# Designing a nanobody against a sugar ABC transporter ATPase

The target was a sugar ABC transporter ATPase from Aquimarina, possibly a single domain of it.

Target sequence: MSDTYISIVPTKIEKGKAAMLAEKFKSKLITDKIISKDCTPSENVASILVNNDDKFKSLENNKLEIVTNRKVFENGGNGLVEITCSKCDFDIIESNWMDAVEEWYYDSGKDDFRCPNCSNQTSITEYLFNPQWGFSELGFTFWNWPEFTEKFVSEIENLLGSKVGIVYGRI

Starting nanobody, numbered sequentially along the chain: QVQLVESGGGLVQAEGSLRLSCLVSGDLGIIFILGWYRQAPGKQREFVARIFTTGRTNYADSVRGRFTISKDNSKKTLYLQMGSLQPEDTAVYYCRLESSIDYWGQGTQVTVSS

A model of the two together, with the target as the first chain:
């Protein structure tokens, strides 16, 4: 019916390193036989999935998509419940927060958003989106894959040298 | 599913004008960026212009001041007004929607004769 995805999005990466980290990620998954060179699931894919099941391999839309350009990783156009200030938990969803997201996208240096409740001023990317979003120049989108184990996610964090966000979407 | 259908391409003399349209079918989502890209024979596809959900625009340097991107939300249509066209603007022009995933149209040919 609908397609789902899971995006693994590092929370911080060194400027200019997206392509190198993307190759490092891809090479590891190929070496471990999680994906084939064409980014489709391979023989060991079940080992990194919570359900330990590889039946999704038979789906026509099950590729890993590697993103190395600046992008807002979101949930598929709906389902956003709240955006809360990290200092006071005030929900800014009824504000002009989208203007700050645009400034982030253009990398203008002007993506700060001032919380109207506590006056804390920080990048819009440091606000807490529920469900989670990702803001990055690097991301890994897995089309129609089952959920990953915590062990796999931790291994990816170590590989990339960054904590990651896990962004779920449906379209 | 989202589908993008371009129209408005054709043959035009240098210094002429064309308006491209891109009809979007389907749901656009909360955050989306609509844009135009082009690919000349033997070259890589290149960015031309984009418009963000908020209405802000961004242009490639090679078209700034000559091209204008706009959208009509009620008609779900993206436009590219191209003025002062030159032979180097000859290309297939593609509409792109950046949202949850990238969507591309099939392209429309623009040919600028001297």
């Amino acid at each position: 019916m609908s397609d789902t995805y899971i995006s693994i999005v590092p929370t911080k990466i060194e400027k200019g390193k997206a392509a190198m980290l993307a190759e490092k990620f891809k090479s590891k998954l190929i070496t471990d036989k999680i994906i084939s060179k064409d980014c489709t699931p391979s023989e060991n894919v079940a080992s990194i999935l919570v359900n330990n099941d590889d039946k999704f391999k038979s789906l026509e839309n099950n590729k890993l998509e590697i993103v190395t350009n600046r992008k807002v990783f979101e949930n598929g156009g709906n389902g956003l419940v709240e955006i809360t200030c990290s200092k006071c938990d005030f929900d800014i969803i009824e504000s002009n927060w989208m203007d700050a997201v645009e400034e982030w996208y253009y990398d203008s240096g002007k993506d700060d958003f001032r919380c109207p409740n506590c006056s804390n001023q920080t990048s819009i990317t440091e606000y807490l989106f529920n469900p989670q979003w990702g803001f990055s120049e690097l991301g890994f989108t897995f089309w129609n894959w089952p959920e990953f184990t915590e062990k796999f996610v931790s291994e990816i964090e170590n590989l990339l040298g960054s904590k990651v966000g896990i962004v779920y979407g449906r379209i | 599913q989202v589908q993008l259908v371009e129209s408005g391409g054709g043959l035009v003399q240098a210094e002429g004008s064309l308006r491209l349209s891109c009809l979007v079918s389907g749901d656009l989502g909360i955050i989306f960026i609509l844009g135009w890209y082009r690919q000349a024979p033997g070259k890589q596809r290149e960015f031309v212009a984009r418009i963000f959900t908020t209405g802000r625009t961004n242009y490639a340097d090679s078209v700034r001041g000559r091209f204008t991107i706009s959208k009509d939300n009620s008609k779900k249509t993206l436009y590219l007004q191209m003025g002062s066209l030159q032979p180097e603007d000859t290309a297939v022009y593609y509409c792109r929607l950046e949202s949850s995933i990238d969507y591309w149209g099939q392209g429309t040919q623009v040919t600028v004769s001297s």

All structures and binding effects described here were computed predictions, not laboratory measurements.

## Round 1

Gly29Ser and Ile33Val changed CDR1, and Thr54Ala changed CDR2. Gly29 had grazed target Gly77, Ile33 had rested on target Tyr105, and Thr54 had touched target Met98 and hydrogen-bonded to Glu102.

The variant underperformed the starting design in silico and was dropped. It had no reliable pose, and no single replacement could be blamed.

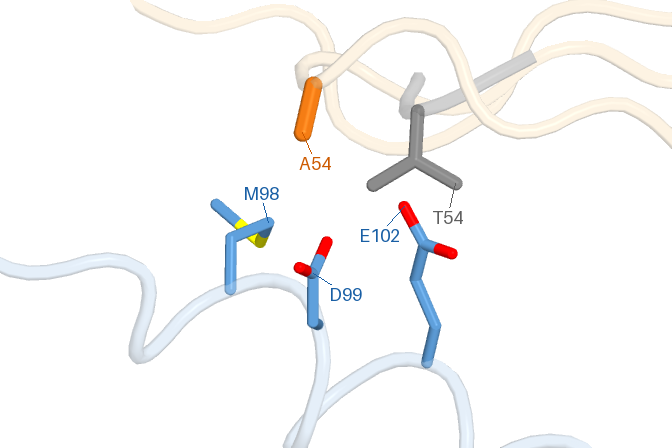
Thr54Ala near target Met98 and Glu102, with the old side chain gray, the new one orange and target residues blue. Here and below, any dashes link polar atoms that lie close in one sampled model; the text goes by what most predictions agree on, which may be fewer bonds.

## Round 2

Phe52Tyr, Arg56Val and Ser100Ala came together. In CDR2, Phe52 had contacted target Glu102 and Tyr105, and Arg56 had formed salt bridges with Glu102 and Glu103. CDR3's Ser100 had hydrogen-bonded to target Lys71, Glu74 and Gly76.

This combination underperformed the start in silico, with no dependable placement. Losing both a charge and a hydroxyl may have cost too much polar contact.

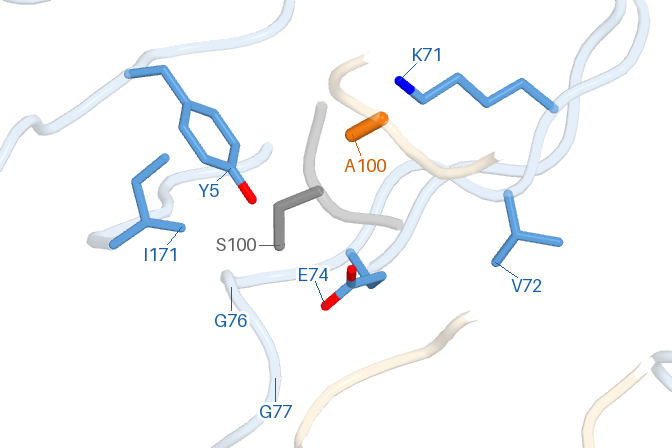
Ser100Ala, laid onto the earlier pose, near target Tyr5, Lys71, Glu74 and Gly76.

## Round 3

Next came Gly29Ala, Ile31Phe and Ser99Val. Ile31 in CDR1 had leaned on target Met98 and Trp133, while Gly29 and CDR3's Ser99 only skimmed the target.

In silico, the trio underperformed the start, which remained the current lead. The uncertain pose offered no explanation.

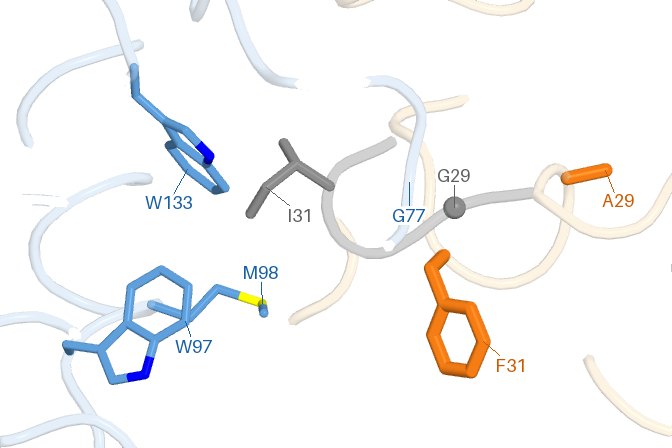
Ile31Phe and Gly29Ala, laid onto the earlier pose, near target Gly77, Met98 and Trp133.

## Round 4

Ile31Phe was tried alone, enlarging the side chain that met target Met98 and Trp133.

It outperformed the start in silico and became the current lead. The ring kept those partners and added target Val72, Val101 and Tyr105, while its backbone hydrogen-bonded to Glu74. Phenylalanine probably filled this hydrophobic patch between helix and strand more completely. Round 3's setback therefore likely involved the other replacements.

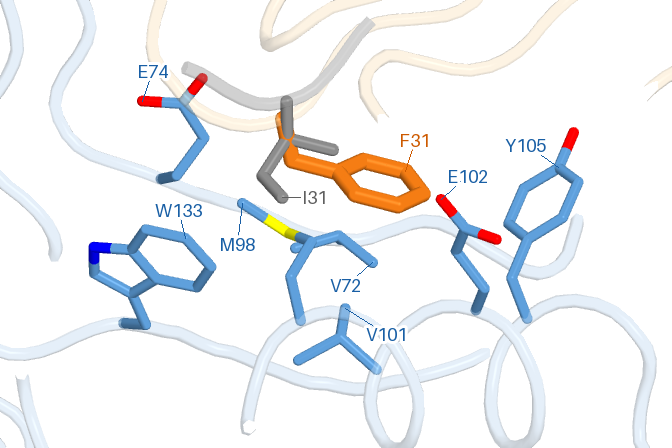
Ile31Phe among target Val72, Met98, Val101, Tyr105 and Trp133.

## Round 5

Gly29Met, Asn58Met and Ser99Thr were combined. Asn58 in CDR2 had hydrogen-bonded to target Tyr106, while Gly29 and Ser99 made only glancing contact.

The variant underperformed the current lead by a wide margin in silico and could not be placed reliably. As in round 3, positions 29 and 99 had both grown, hinting that one of them disliked bulk.

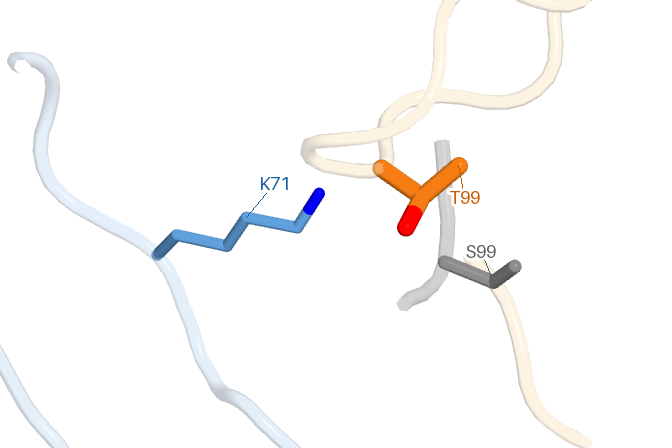
Ser99Thr, laid onto the earlier pose, beside target Lys71.

## Round 6

Ser100Ile replaced a CDR3 serine that had hydrogen-bonded to target Tyr5 and the Glu74 backbone.

The replacement outperformed the current lead in silico and was kept. Isoleucine lay against target Tyr5, Glu74, Gly76, Trp143 and Ile171, with a backbone hydrogen bond to Lys71. Covering the nonpolar side chains of these strands apparently outweighed the serine's hydrogen bonds.

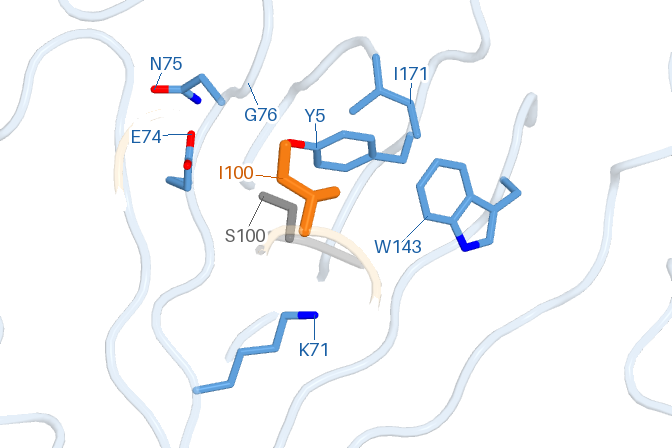
Ser100Ile near target Tyr5, Lys71, Trp143 and Ile171.

## Round 7

Ile101Arg put a charge where the CDR3 isoleucine had touched target Trp143 and Ile171.

Arginine outperformed isoleucine in silico, giving a new current lead. It still lay on Trp143, but also hydrogen-bonded to target Asn61 and formed a salt bridge with Glu65. Its long chain probably preserved packing while delivering a charged tip to polar neighbors.

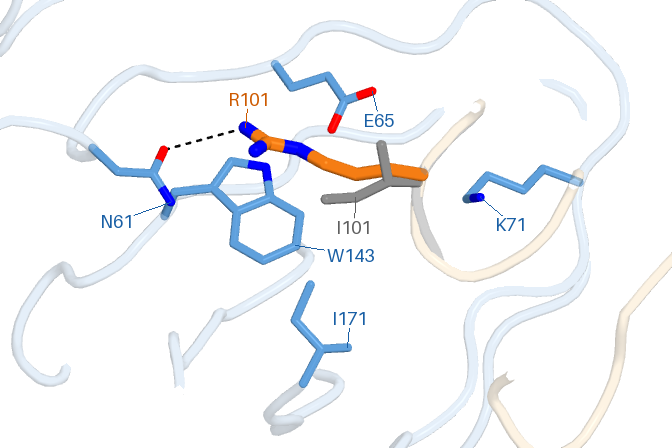
Ile101Arg near target Asn61, Glu65 and Trp143.

## Round 8

Arg56His altered a CDR2 residue that had paired with target Glu103 and rested on Tyr106.

In silico it roughly matched the current lead and was not adopted. Histidine hydrogen-bonded to target Glu102 instead, while binder Thr54 lost some contact there. One polar arrangement seemingly substituted for another.

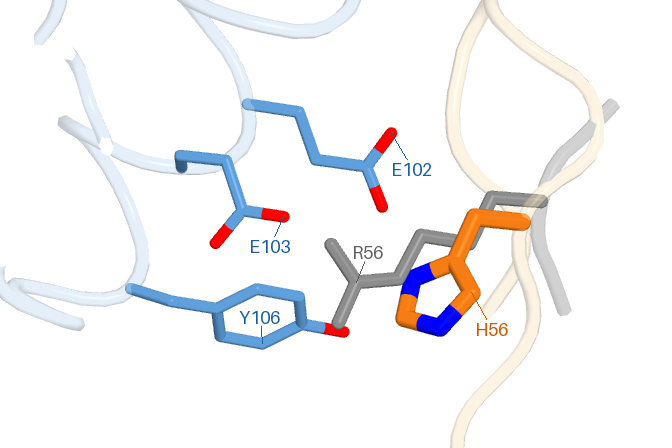
Arg56His near target Glu102, Glu103 and Tyr106.

## Round 9

Phe31Trp, Glu98Met and Ile100Leu were applied together. Phe31 had occupied the patch around target Met98, CDR3's Glu98 had hydrogen-bonded to target Tyr105, and Ile100 had covered target Trp143 and Ile171.

This set heavily underperformed the current lead in silico, and no credible pose emerged. Crowding, altered shape or the missing hydrogen bond could each have contributed.

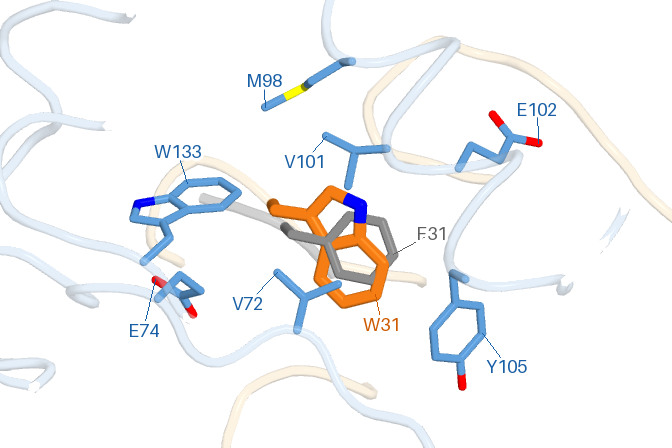
Phe31Trp near target Val72, Met98, Val101 and Tyr105.

## Round 10

The replacements were Ile30Phe in CDR1, with Arg50Gly and Thr54Ile in CDR2. Ile30 had touched target Glu74, Gly79 and Trp133. Arg50 had hydrogen-bonded to target Tyr106, and Thr54 to Glu102.

Together they underperformed the current lead in silico. Phe30 reached target Gly77, Asn78 and Leu80, but Gly50 had no stable partner and Ile54 packed without hydrogen bonding. Those polar losses plausibly outweighed the extra loop contact.

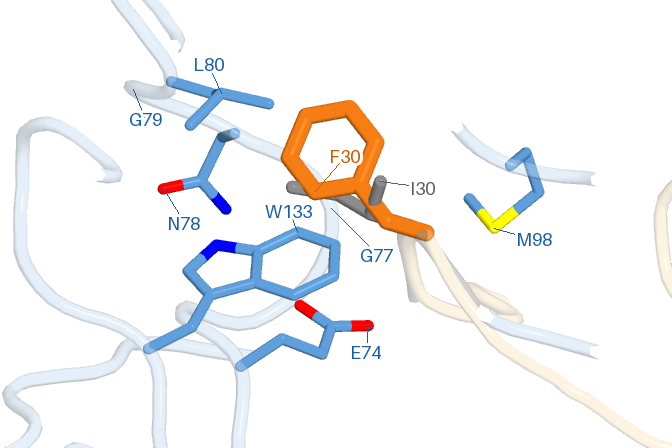
Ile30Phe near target Glu74, Gly77, Asn78, Leu80 and Trp133.

## Round 11

Ser99Gly removed the side chain of a CDR3 residue whose backbone had hydrogen-bonded to target Lys71.

The variant ran about level with the current lead in silico and was set aside. Glycine kept the backbone bond, suggesting that the serine side chain contributed little.

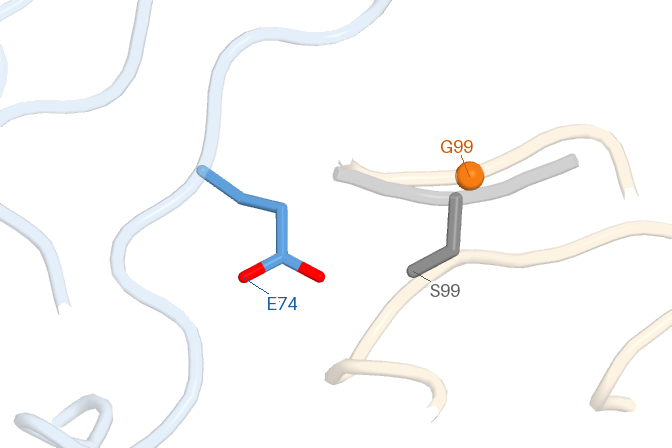
Ser99Gly near target Glu74.

## Round 12

Thr54Ser trimmed a methyl group from the CDR2 residue that had touched target Met98 and hydrogen-bonded to Glu102.

Performance in silico was essentially unchanged, so threonine stayed. Serine lost the packing but retained the hydrogen bonds, and binder Thr53 gained contact with Met98. The hydroxyl likely mattered more than the methyl.

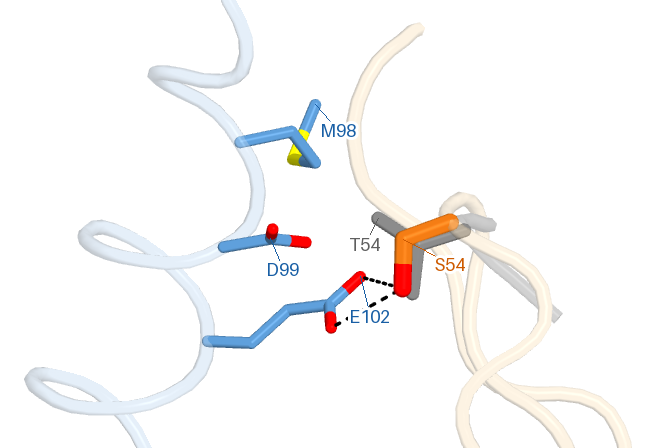
Thr54Ser near target Met98, Asp99 and Glu102.

## Round 13

Phe31Val, Phe52His and Arg101Phe spanned all three CDRs. Phe31 had filled the patch around target Met98, Phe52 had contacted target Glu102 and Tyr106, and Arg101 had engaged target Asn61, Glu65 and Trp143.

In silico, the variant fell far below the current lead, underperforming with no trustworthy pose. It had given up the ring and the charge favored in rounds 4 and 7, a plausible but unisolated cause.

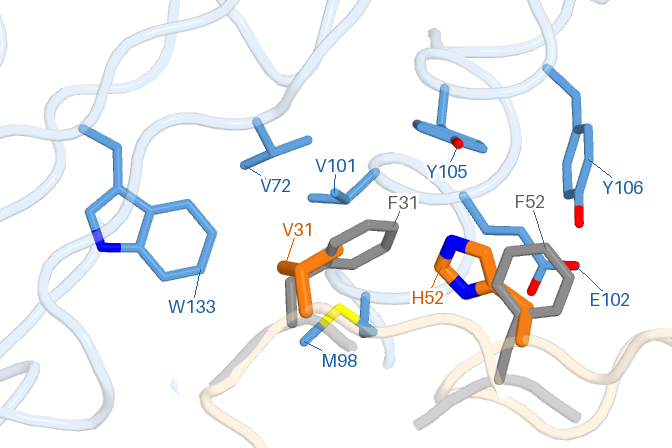
Phe31Val and Phe52His near target Met98, Glu102, Tyr105 and Tyr106.

## Round 14

Gly29Arg added a long side chain where CDR1 had only brushed target Glu74.

It underperformed the current lead in silico. Arginine formed a salt bridge with Glu74 and hydrogen bonds to target Tyr5 and the Arg170 backbone, yet binder Ile30 and Ile100 lost their packing on Glu74, and Phe31 lost target Glu102. The new contacts may have come at the expense of better ones.

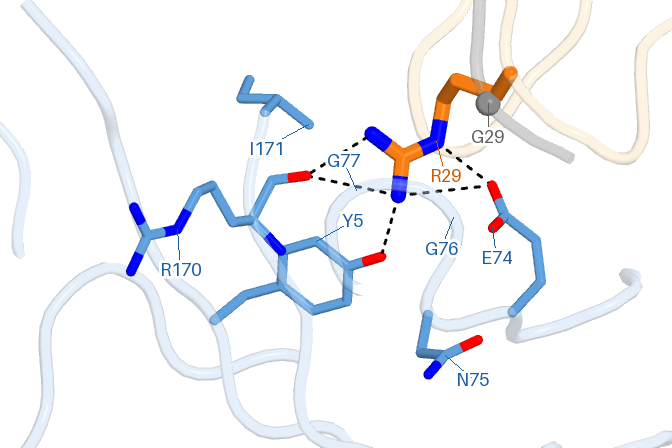
Gly29Arg near target Tyr5, Glu74, Gly76 and Arg170.

## Round 15

Ile33Val, Thr53Ile and Ser99Gly were combined. Ile33 had rested on target Tyr105, CDR2's Thr53 had grazed target Met98 and Glu102, and Ser99 had bonded to target Lys71 through its backbone.

The combination outperformed the current lead in silico, and all three replacements were carried forward. Val33 and Gly99 preserved the earlier contacts, while Ile53 settled against Met98 and made a backbone hydrogen bond to Glu102. Ser99Gly alone had been neutral, and improved packing at position 53 was a plausible explanation, though it was never tested separately.

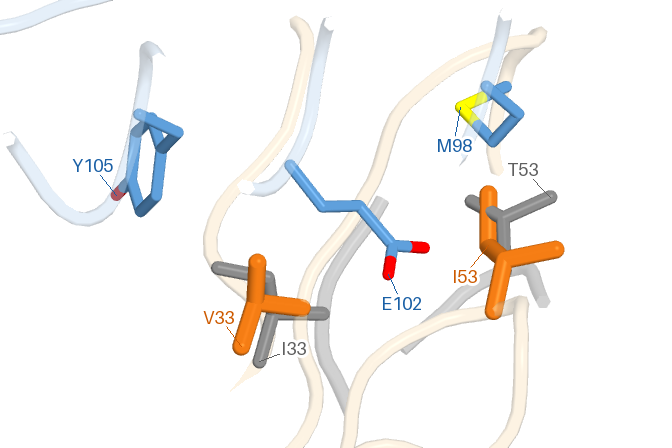
Thr53Ile and Ile33Val near target Met98, Glu102 and Tyr105.

## Round 16

Asn58Asp introduced a negative charge at a CDR2 position that had rested on target Tyr106.

The two designs were comparable in silico, and the current lead stood. Aspartate scarcely reached Tyr106, suggesting that this contact was of minor importance.

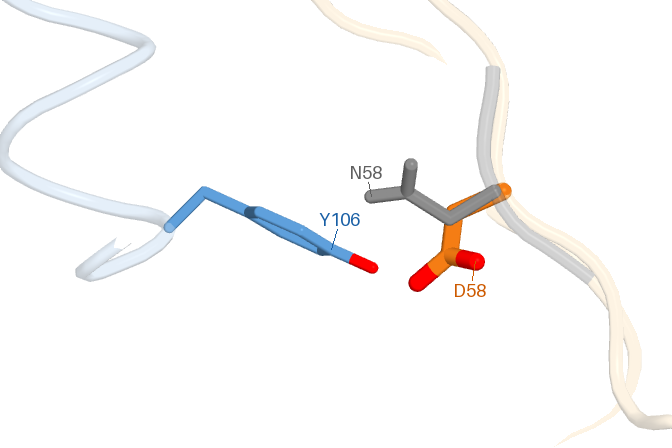
Asn58Asp beside target Tyr106.

## Round 17

Glu98Ile replaced the CDR3 glutamate that had hydrogen-bonded to target Tyr105.

This single replacement sharply underperformed the current lead in silico and left the pose unresolved. Round 9 had also lost its pose with a nonpolar residue here, so the carboxylate may have anchored the tyrosine or supported the shape of CDR3.

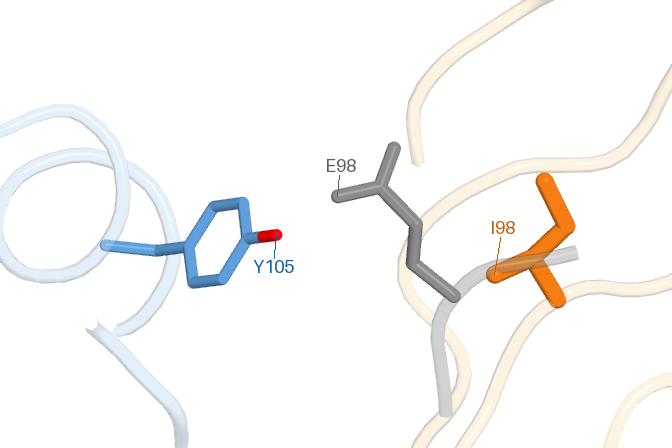
Glu98Ile beside target Tyr105.

## The best design and what the target favored

The best design came from round 15 and carried Ile31Phe, Ile33Val, Thr53Ile, Ser99Gly, Ser100Ile and Ile101Arg. It far outperformed the start in silico, and its interface was predicted with confidence.

Final sequence: QVQLVESGGGLVQAEGSLRLSCLVSGDLGIFFVLGWYRQAPGKQREFVARIFITGRTNYADSVRGRFTISKDNSKKTLYLQMGSLQPEDTAVYYCRLEGIRDYWGQGTQVTVSS

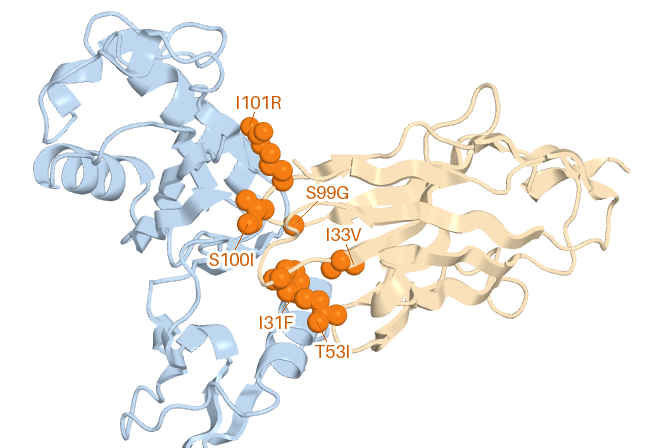
The final complex, with the target pale blue, the binder pale orange and side chains that differ from the start as orange spheres.

The predictions favored two hydrophobic anchors on the binder: phenylalanine at 31, against target Val72, Met98, Val101 and Tyr105, and isoleucine at 100, against target Tyr5, Trp143 and Ile171. Branched nonpolar residues at binder positions 30, 33 and 53 and a ring at 52 accompanied them.

Among polar residues, the predictions favored binder Glu98 facing target Tyr105, and Arg101 reaching target Asn61 and Trp143, although its Glu65 salt bridge was absent from the final model. The acidic face of the target helix suited a hydroxyl at binder position 54 and arginine or histidine at 56.

They argued against a nonpolar residue at binder position 98 and, less firmly, against replacing Gly29, enlarging position 99 or stripping polar groups from CDR2, since most of those changes were tested only in combination.